Engineer: How does a helical minibinder grip a site where charged and polar loops mingle with greasy side chains and strand backbone? The target is the PpiC domain of the foldase PrsA from Clostridium kluyveri.

Target: PNKMHLAHILVKTEDEAKKVKKRLDDGEDFAKVAKEVSQDTASKDNGGDLGTVNYDNSGYDADFMAGALALKEGAISAPVKSSFGYHIIKCIK

Starting binder: MLLSEREVERAFRRIIREARRSVRRQVRRDAREYPDEDELRNELRQFESLLTMSFLPRLYDIARSDEEGDELADRLDEHIRRAIRRELRKQ

Structure prediction before any mutation:
Amino acid sequence: PNKMHLAHILVKTEDEAKKVKKRLDDGEDFAKVAKEVSQDTASKDNGGDLGTVNYDNSGYDADFMAGALALKEGAISAPVKSSFGYHIIKCIK
Amino acid sequence: MLLSEREVERAFRRIIREARRSVRRQVRRDAREYPDEDELRNELRQFESLLTMSFLPRLYDIARSDEEGDELADRLDEHIRRAIRRELRKQ
């Protein structure tokens, strides 16, 4: 199956995304950072959780999905640009 | 050039109407496509995020400040969430 359980943090600029990545690399909790900074109001209060995303049939653009597919379970991406802005993506499983 | 408070609210109501139409269409489609409740909820969670994000540029365009844009985004998400729950009850 082409499914990944993903979370993300959406911000407007690459610099903001780099700062988010740094905070996460320094050990801050992904869910806490999402609640504080994510522009995705639908997911930010639930840990940035997007649920299970089907690679073949998702509504996310190709750049988002390419960034997500590079991740192993537990990994957090570098900033990924999409039509919505910049994402930091976490592969939950 | 800043909009008046009345103009912001009028533009926001237009956005709400667009969002509600999208919700109705998507929930009806997804309820048929995903008869399993867990799968349906999963798809609609993703749809909620995608729909709210799609309106962000327009919300900040009409807003008179970044703070107002943030408030409009929170309000829109609540409207979308309520609309999804309402449509699900009809299915």

Analyst: The structures and binding outcomes here are all predictions, with no measurements behind them. The binder's second helix lies across the site, its L50 and M53 meeting at target F84, while the third helix reaches target T41 and A42.

Engineer: Will the binder swaps N42->L and R45->M let it engage the target more strongly?

Analyst: No, far less strongly, by prediction. N42 hydrogen-bonds to the backbone of target T52, and R45 forms a salt bridge with target D49. Hydrophobic replacements can do neither, and the variant has no reliable placement.

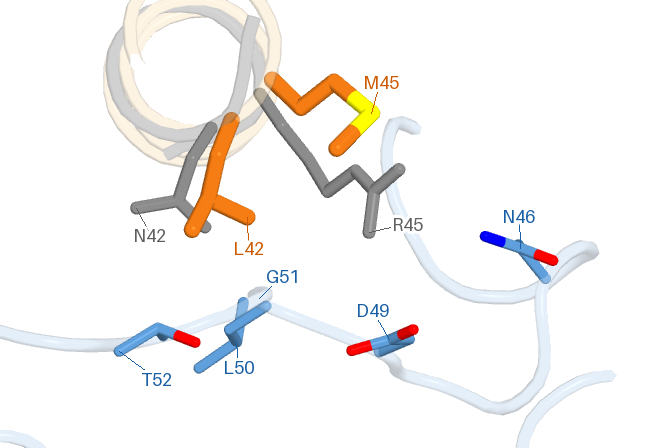
N42->L and R45->M overlaid on the earlier pose near target D49 and T52, with old side chains gray, new ones orange and target residues blue. Only one of the repeated predictions is pictured each time, with dashes for its possible hydrogen bonds; only those that persist from model to model count as bonds in the text.

Engineer: Would a Q46->W, Y60->D variant be preferred over the working design?

Analyst: No, the working design is predicted to bind far better. Q46 hydrogen-bonds to target T52's backbone, and binder Y60 contacts target K12 and Q39. The variant's position is uncertain; tryptophan may crowd the strand.

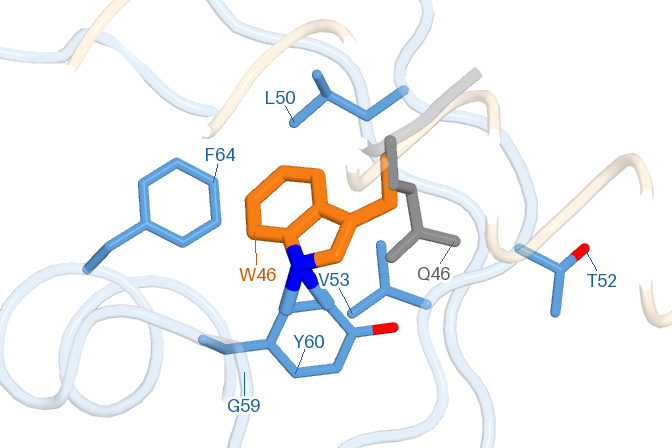
Q46->W near target T52 and V53.

Engineer: Any binding benefit from R45->S with S54->G?

Analyst: None, it's a large predicted liability, with no dependable pose. Serine lacks the charge to pair with target D49. S54 only grazes target F84, but glycine could loosen the helix.

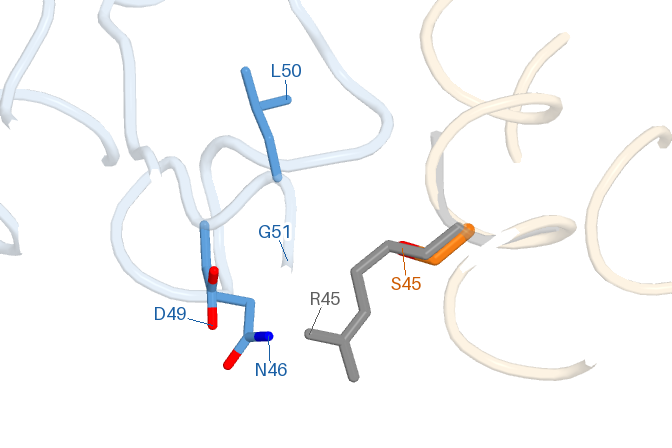
R45->S near target D49.

Engineer: Will Y60->H with D74->E strengthen engagement?

Analyst: Yes, binding is predicted to be stronger, and this becomes the working design. Histidine largely gives up the tyrosine's contacts with target K12 and Q39. Where D74 only brushed target T41 and K44, the longer glutamate rests against T41 and salt-bridges K44. That reach plausibly explains the gain, though the swaps come together.

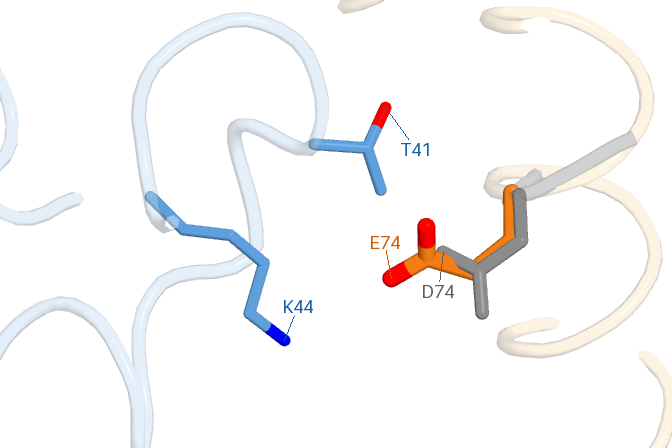
D74->E beside target T41 and K44.

Engineer: Would R45->Q with E48->K be preferred?

Analyst: No, the working design is favored by a wide margin. There, R45 lies against target L50 and E48 against target A42. With one charge removed and another reversed, no trustworthy pose emerges.

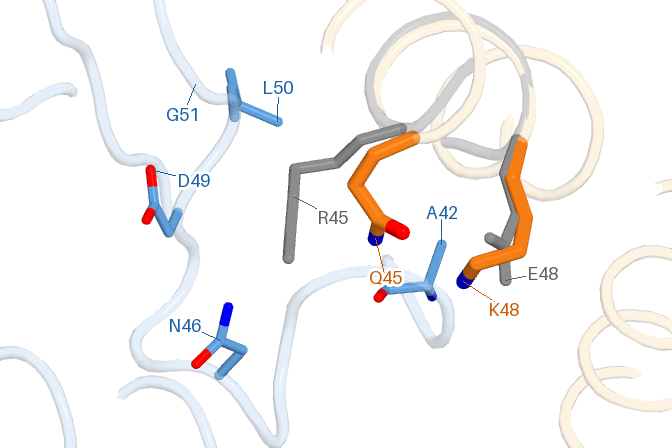
R45->Q and E48->K overlaid on the earlier pose near target A42 and D49.

Engineer: Any benefit from binder T52->A with R81->K?

Analyst: Yes, a predicted benefit, and both carry forward. Position 52 grazes target T41 before and after, while 81 goes from brushing T41 and A42 to brushing only A42. These contacts don't explain the gain, though alanine generally suits helices better than threonine.

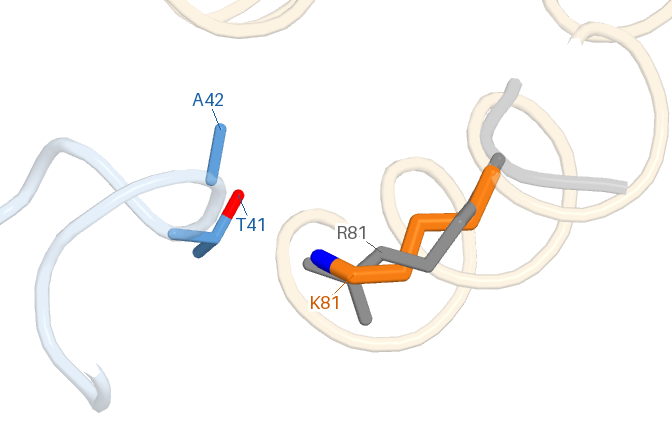
R81->K near target T41 and A42.

Engineer: Will L56->M with E74->I give stronger engagement?

Analyst: No, much weaker in the prediction. Methionine loosens the leucine's contact with target Q39. Isoleucine scarcely reaches target T41 and cannot pair with K44. Q46 also loses a hydrogen bond to target L50's backbone.

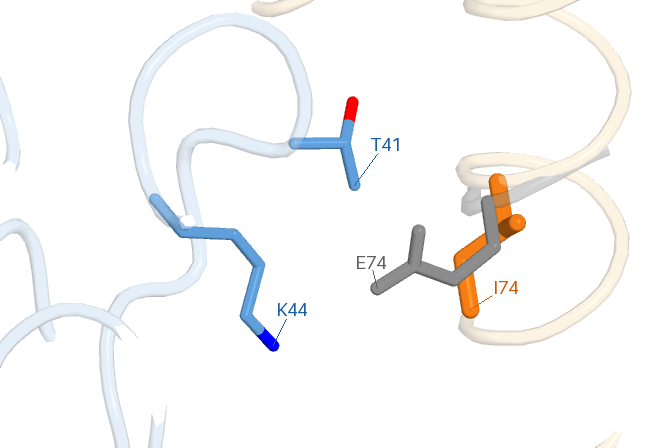
E74->I near target T41 and K44.

Engineer: Would R45->Q with E48->K be preferred on this newer background?

Analyst: No, the working design is expected to bind better, though this time the variant has a pose. Glutamine stays against target L50 but trades arginine's salt bridge with target D49 for a hydrogen bond to its backbone, probably a poorer substitute. Lysine hardly meets target A42, and binder D77 loses its packing there too.

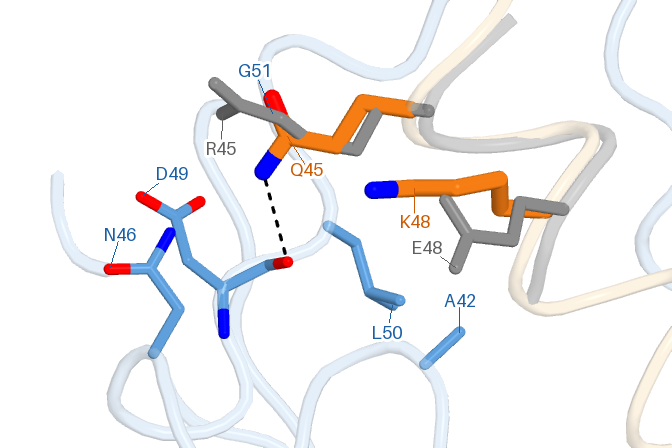
R45->Q and E48->K near target A42, D49 and L50.

Engineer: Any benefit from S49->I with H60->W?

Analyst: None, a heavy predicted cost, and the placement is unreliable. S49 hydrogen-bonds to target D40, so isoleucine would put a bulky hydrocarbon beside a carboxylate. H60 only skims target K12 and Q39, and tryptophan's share is unknown.

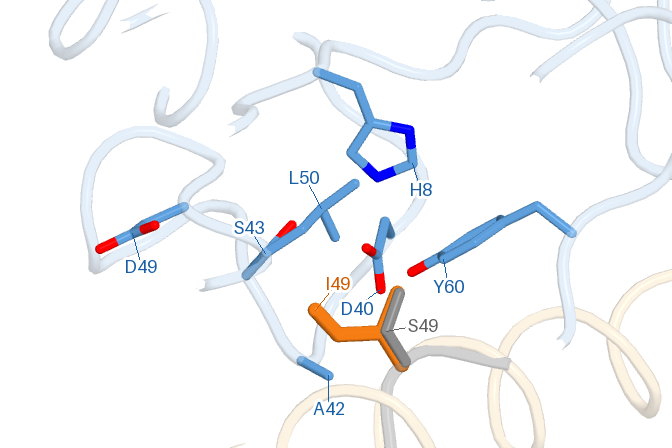
S49->I overlaid on the earlier pose near target H8 and D40.

Engineer: Will D70->S with D77->L engage more strongly?

Analyst: No, far less strongly as modelled. Position 70 loses its faint contact with target K12 and Q39, while leucine sits on target T41 and A42 as aspartate did. Elsewhere, E74's salt bridge goes, along with R45's and Q46's contacts to target L50, suggesting the effect spreads across the interface.

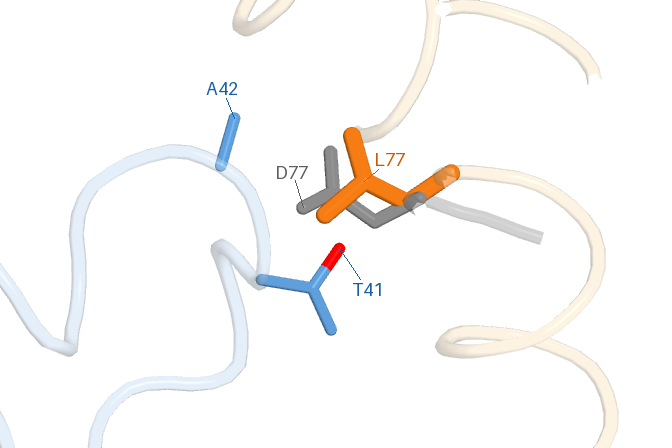
D77->L beside target T41 and A42.

Engineer: Would E48->M with E74->L be preferred?

Analyst: No, the working design is predicted to bind much better. Methionine slips away from target A42. Leucine keeps the packing on target T41 but not the bridge to K44, hinting that packing alone is insufficient there.

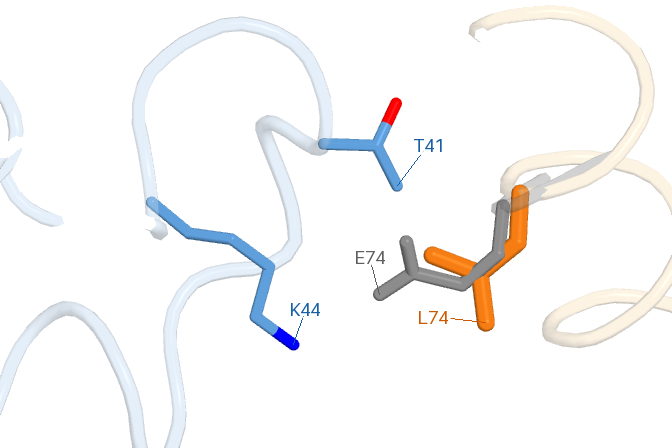
E74->L near target T41 and K44.

Engineer: Any benefit from N42->V with E74->Y?

Analyst: None, it's a major computed liability, without a credible pose. Valine's side chain cannot hydrogen-bond to target T52, and tyrosine has no negative charge for target K44.

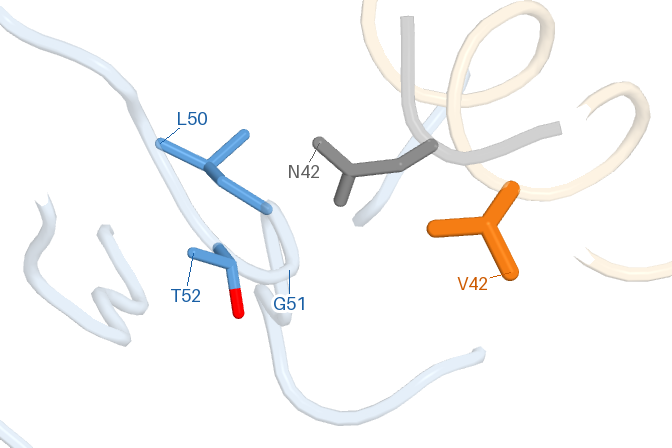
N42->V near target G51 and T52.

Engineer: Will R14->E with I16->V strengthen engagement?

Analyst: Yes, stronger binding is predicted, and both join the working design. These first-helix positions make no lasting target contact before or after, so contacts offer no explanation. An effect on the binder's own fold or charge is possible.

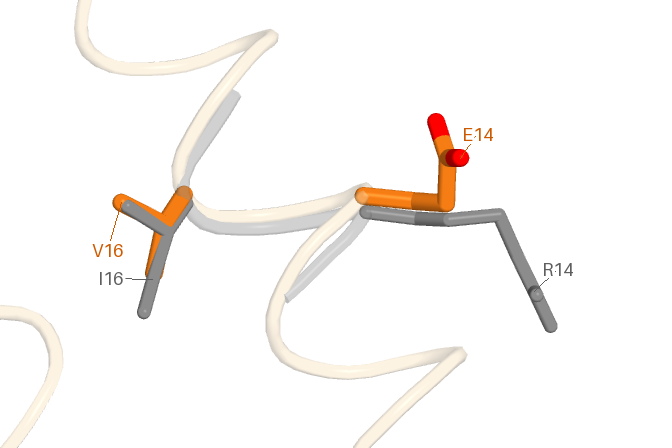
R14->E and I16->V, with no target residue close enough to draw.

Engineer: Would E48->A with binder L50->R be preferred?

Analyst: No, the prediction strongly favors the working design. Alanine lets go of target A42. Arginine keeps the leucine's contacts with target G59 and Y60 but loses F84, and its charge probably suits that aromatic patch poorly. E74's salt bridge disappears too.

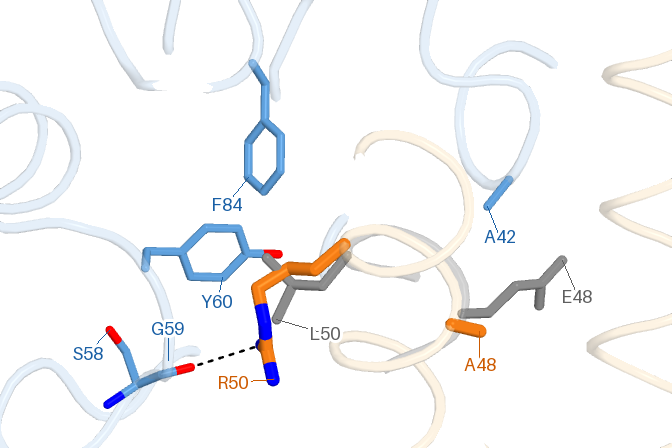
L50->R and E48->A near target A42, Y60 and F84.

Engineer: Any benefit from R45->N with E48->W?

Analyst: None, a large predicted setback. The short, neutral asparagine loses arginine's hold on target D49 and L50. Tryptophan still rests on target A42, and D77 gains hydrogen bonds to target T41 and A42, apparently without compensating.

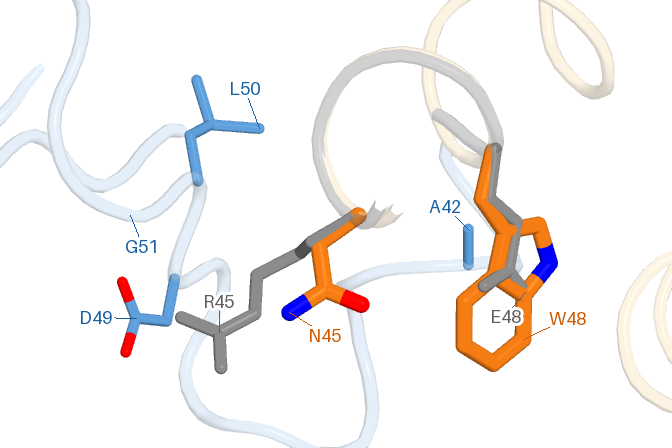
R45->N and E48->W near target A42, D49 and L50.

Engineer: Will N42->L with M53->H engage more strongly?

Analyst: No, the expected binding is far weaker, with no convincing pose. Leucine again forfeits the hydrogen bond to target T52. M53 nestles among target H8, L10, D40 and F84, where a rigid, polar ring may fit less well than flexible methionine.

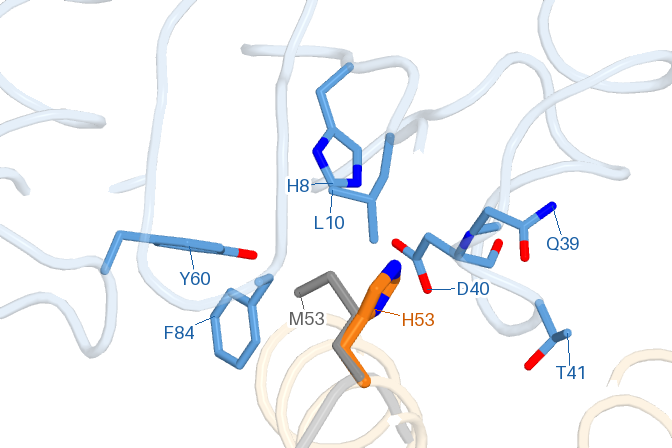
M53->H overlaid on the earlier pose near target H8, L10, D40 and F84.

Engineer: Would Q46->V with E74->S be preferred?

Analyst: No, the working design binds better in the model. Glutamine hydrogen-bonds to the backbone of target L50 and T52 and lies against V53; valine merely brushes them. Serine gives up the bridge to target K44 and most contact with T41.

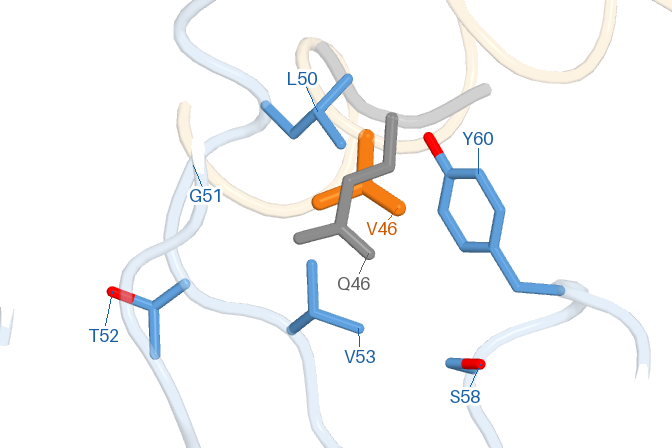
Q46->V near target L50, T52 and V53.

Engineer: Any benefit from binder L50->Q with E74->V?

Analyst: None, it's a predicted liability. Like arginine, glutamine keeps target G59 and Y60 but loses F84. Valine only grazes target T41 and leaves K44 without its salt bridge.

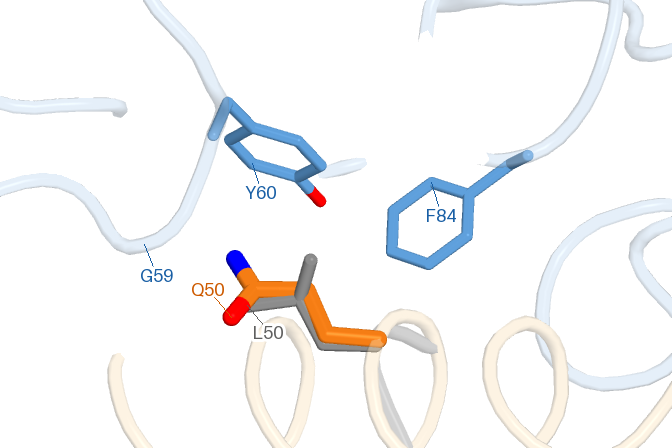
L50->Q near target G59, Y60 and F84.

Engineer: Will R45->Y with E48->N strengthen engagement?

Analyst: No, predicted binding is much weaker. Tyrosine lies against target D49 and L50 and hydrogen-bonds to target N46 and D49's backbone, while asparagine keeps the contact with target A42. The salt bridge to D49 is gone, however, as is D77's packing on A42. Extra neutral contacts don't seem to replace the charge pair.

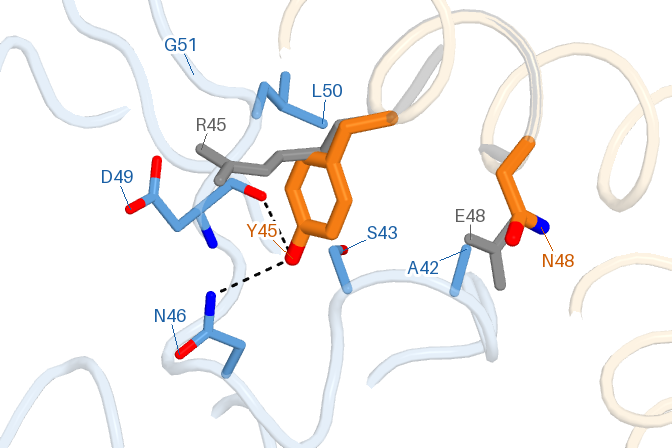
R45->Y and E48->N near target A42, N46 and D49.

Engineer: Which design comes out best overall?

Analyst: The one carrying R14->E, I16->V, T52->A, Y60->H, D74->E and R81->K. It is predicted to bind far better than the start, with a confidently modelled interface.

Final binder: MLLSEREVERAFREIVREARRSVRRQVRRDAREYPDEDELRNELRQFESLLAMSFLPRLHDIARSDEEGDELAERLDEHIKRAIRRELRKQ

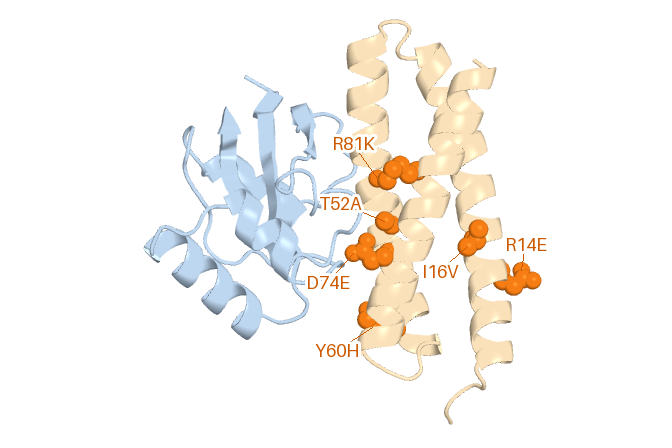
The final complex, with the target pale blue, the binder pale orange and changed side chains as orange spheres.

Engineer: What does this target want from a binder?

Analyst: The predictions favor a hydrophobic center with well-matched polar groups around it, though paired swaps leave each position's share an inference. The center is binder L50 against target G59, Y60 and F84, with M53 against target H8, L10, D40 and F84. The amides of binder N42 and Q46 hydrogen-bond to the target's strand backbone, and the small hydroxyl of S49 serves target D40.

They also favor long charged side chains, arginine at 45 for target D49 and glutamate at 74 for target K44. Binder E48, L56 and D77 add packing on the target's Q39 to A42 loop, while tyrosine at binder position 60 appears dispensable. They argue against neutralizing either salt bridge, making the hydrogen-bonding positions greasy, or putting polar groups at binder positions 50 and 53.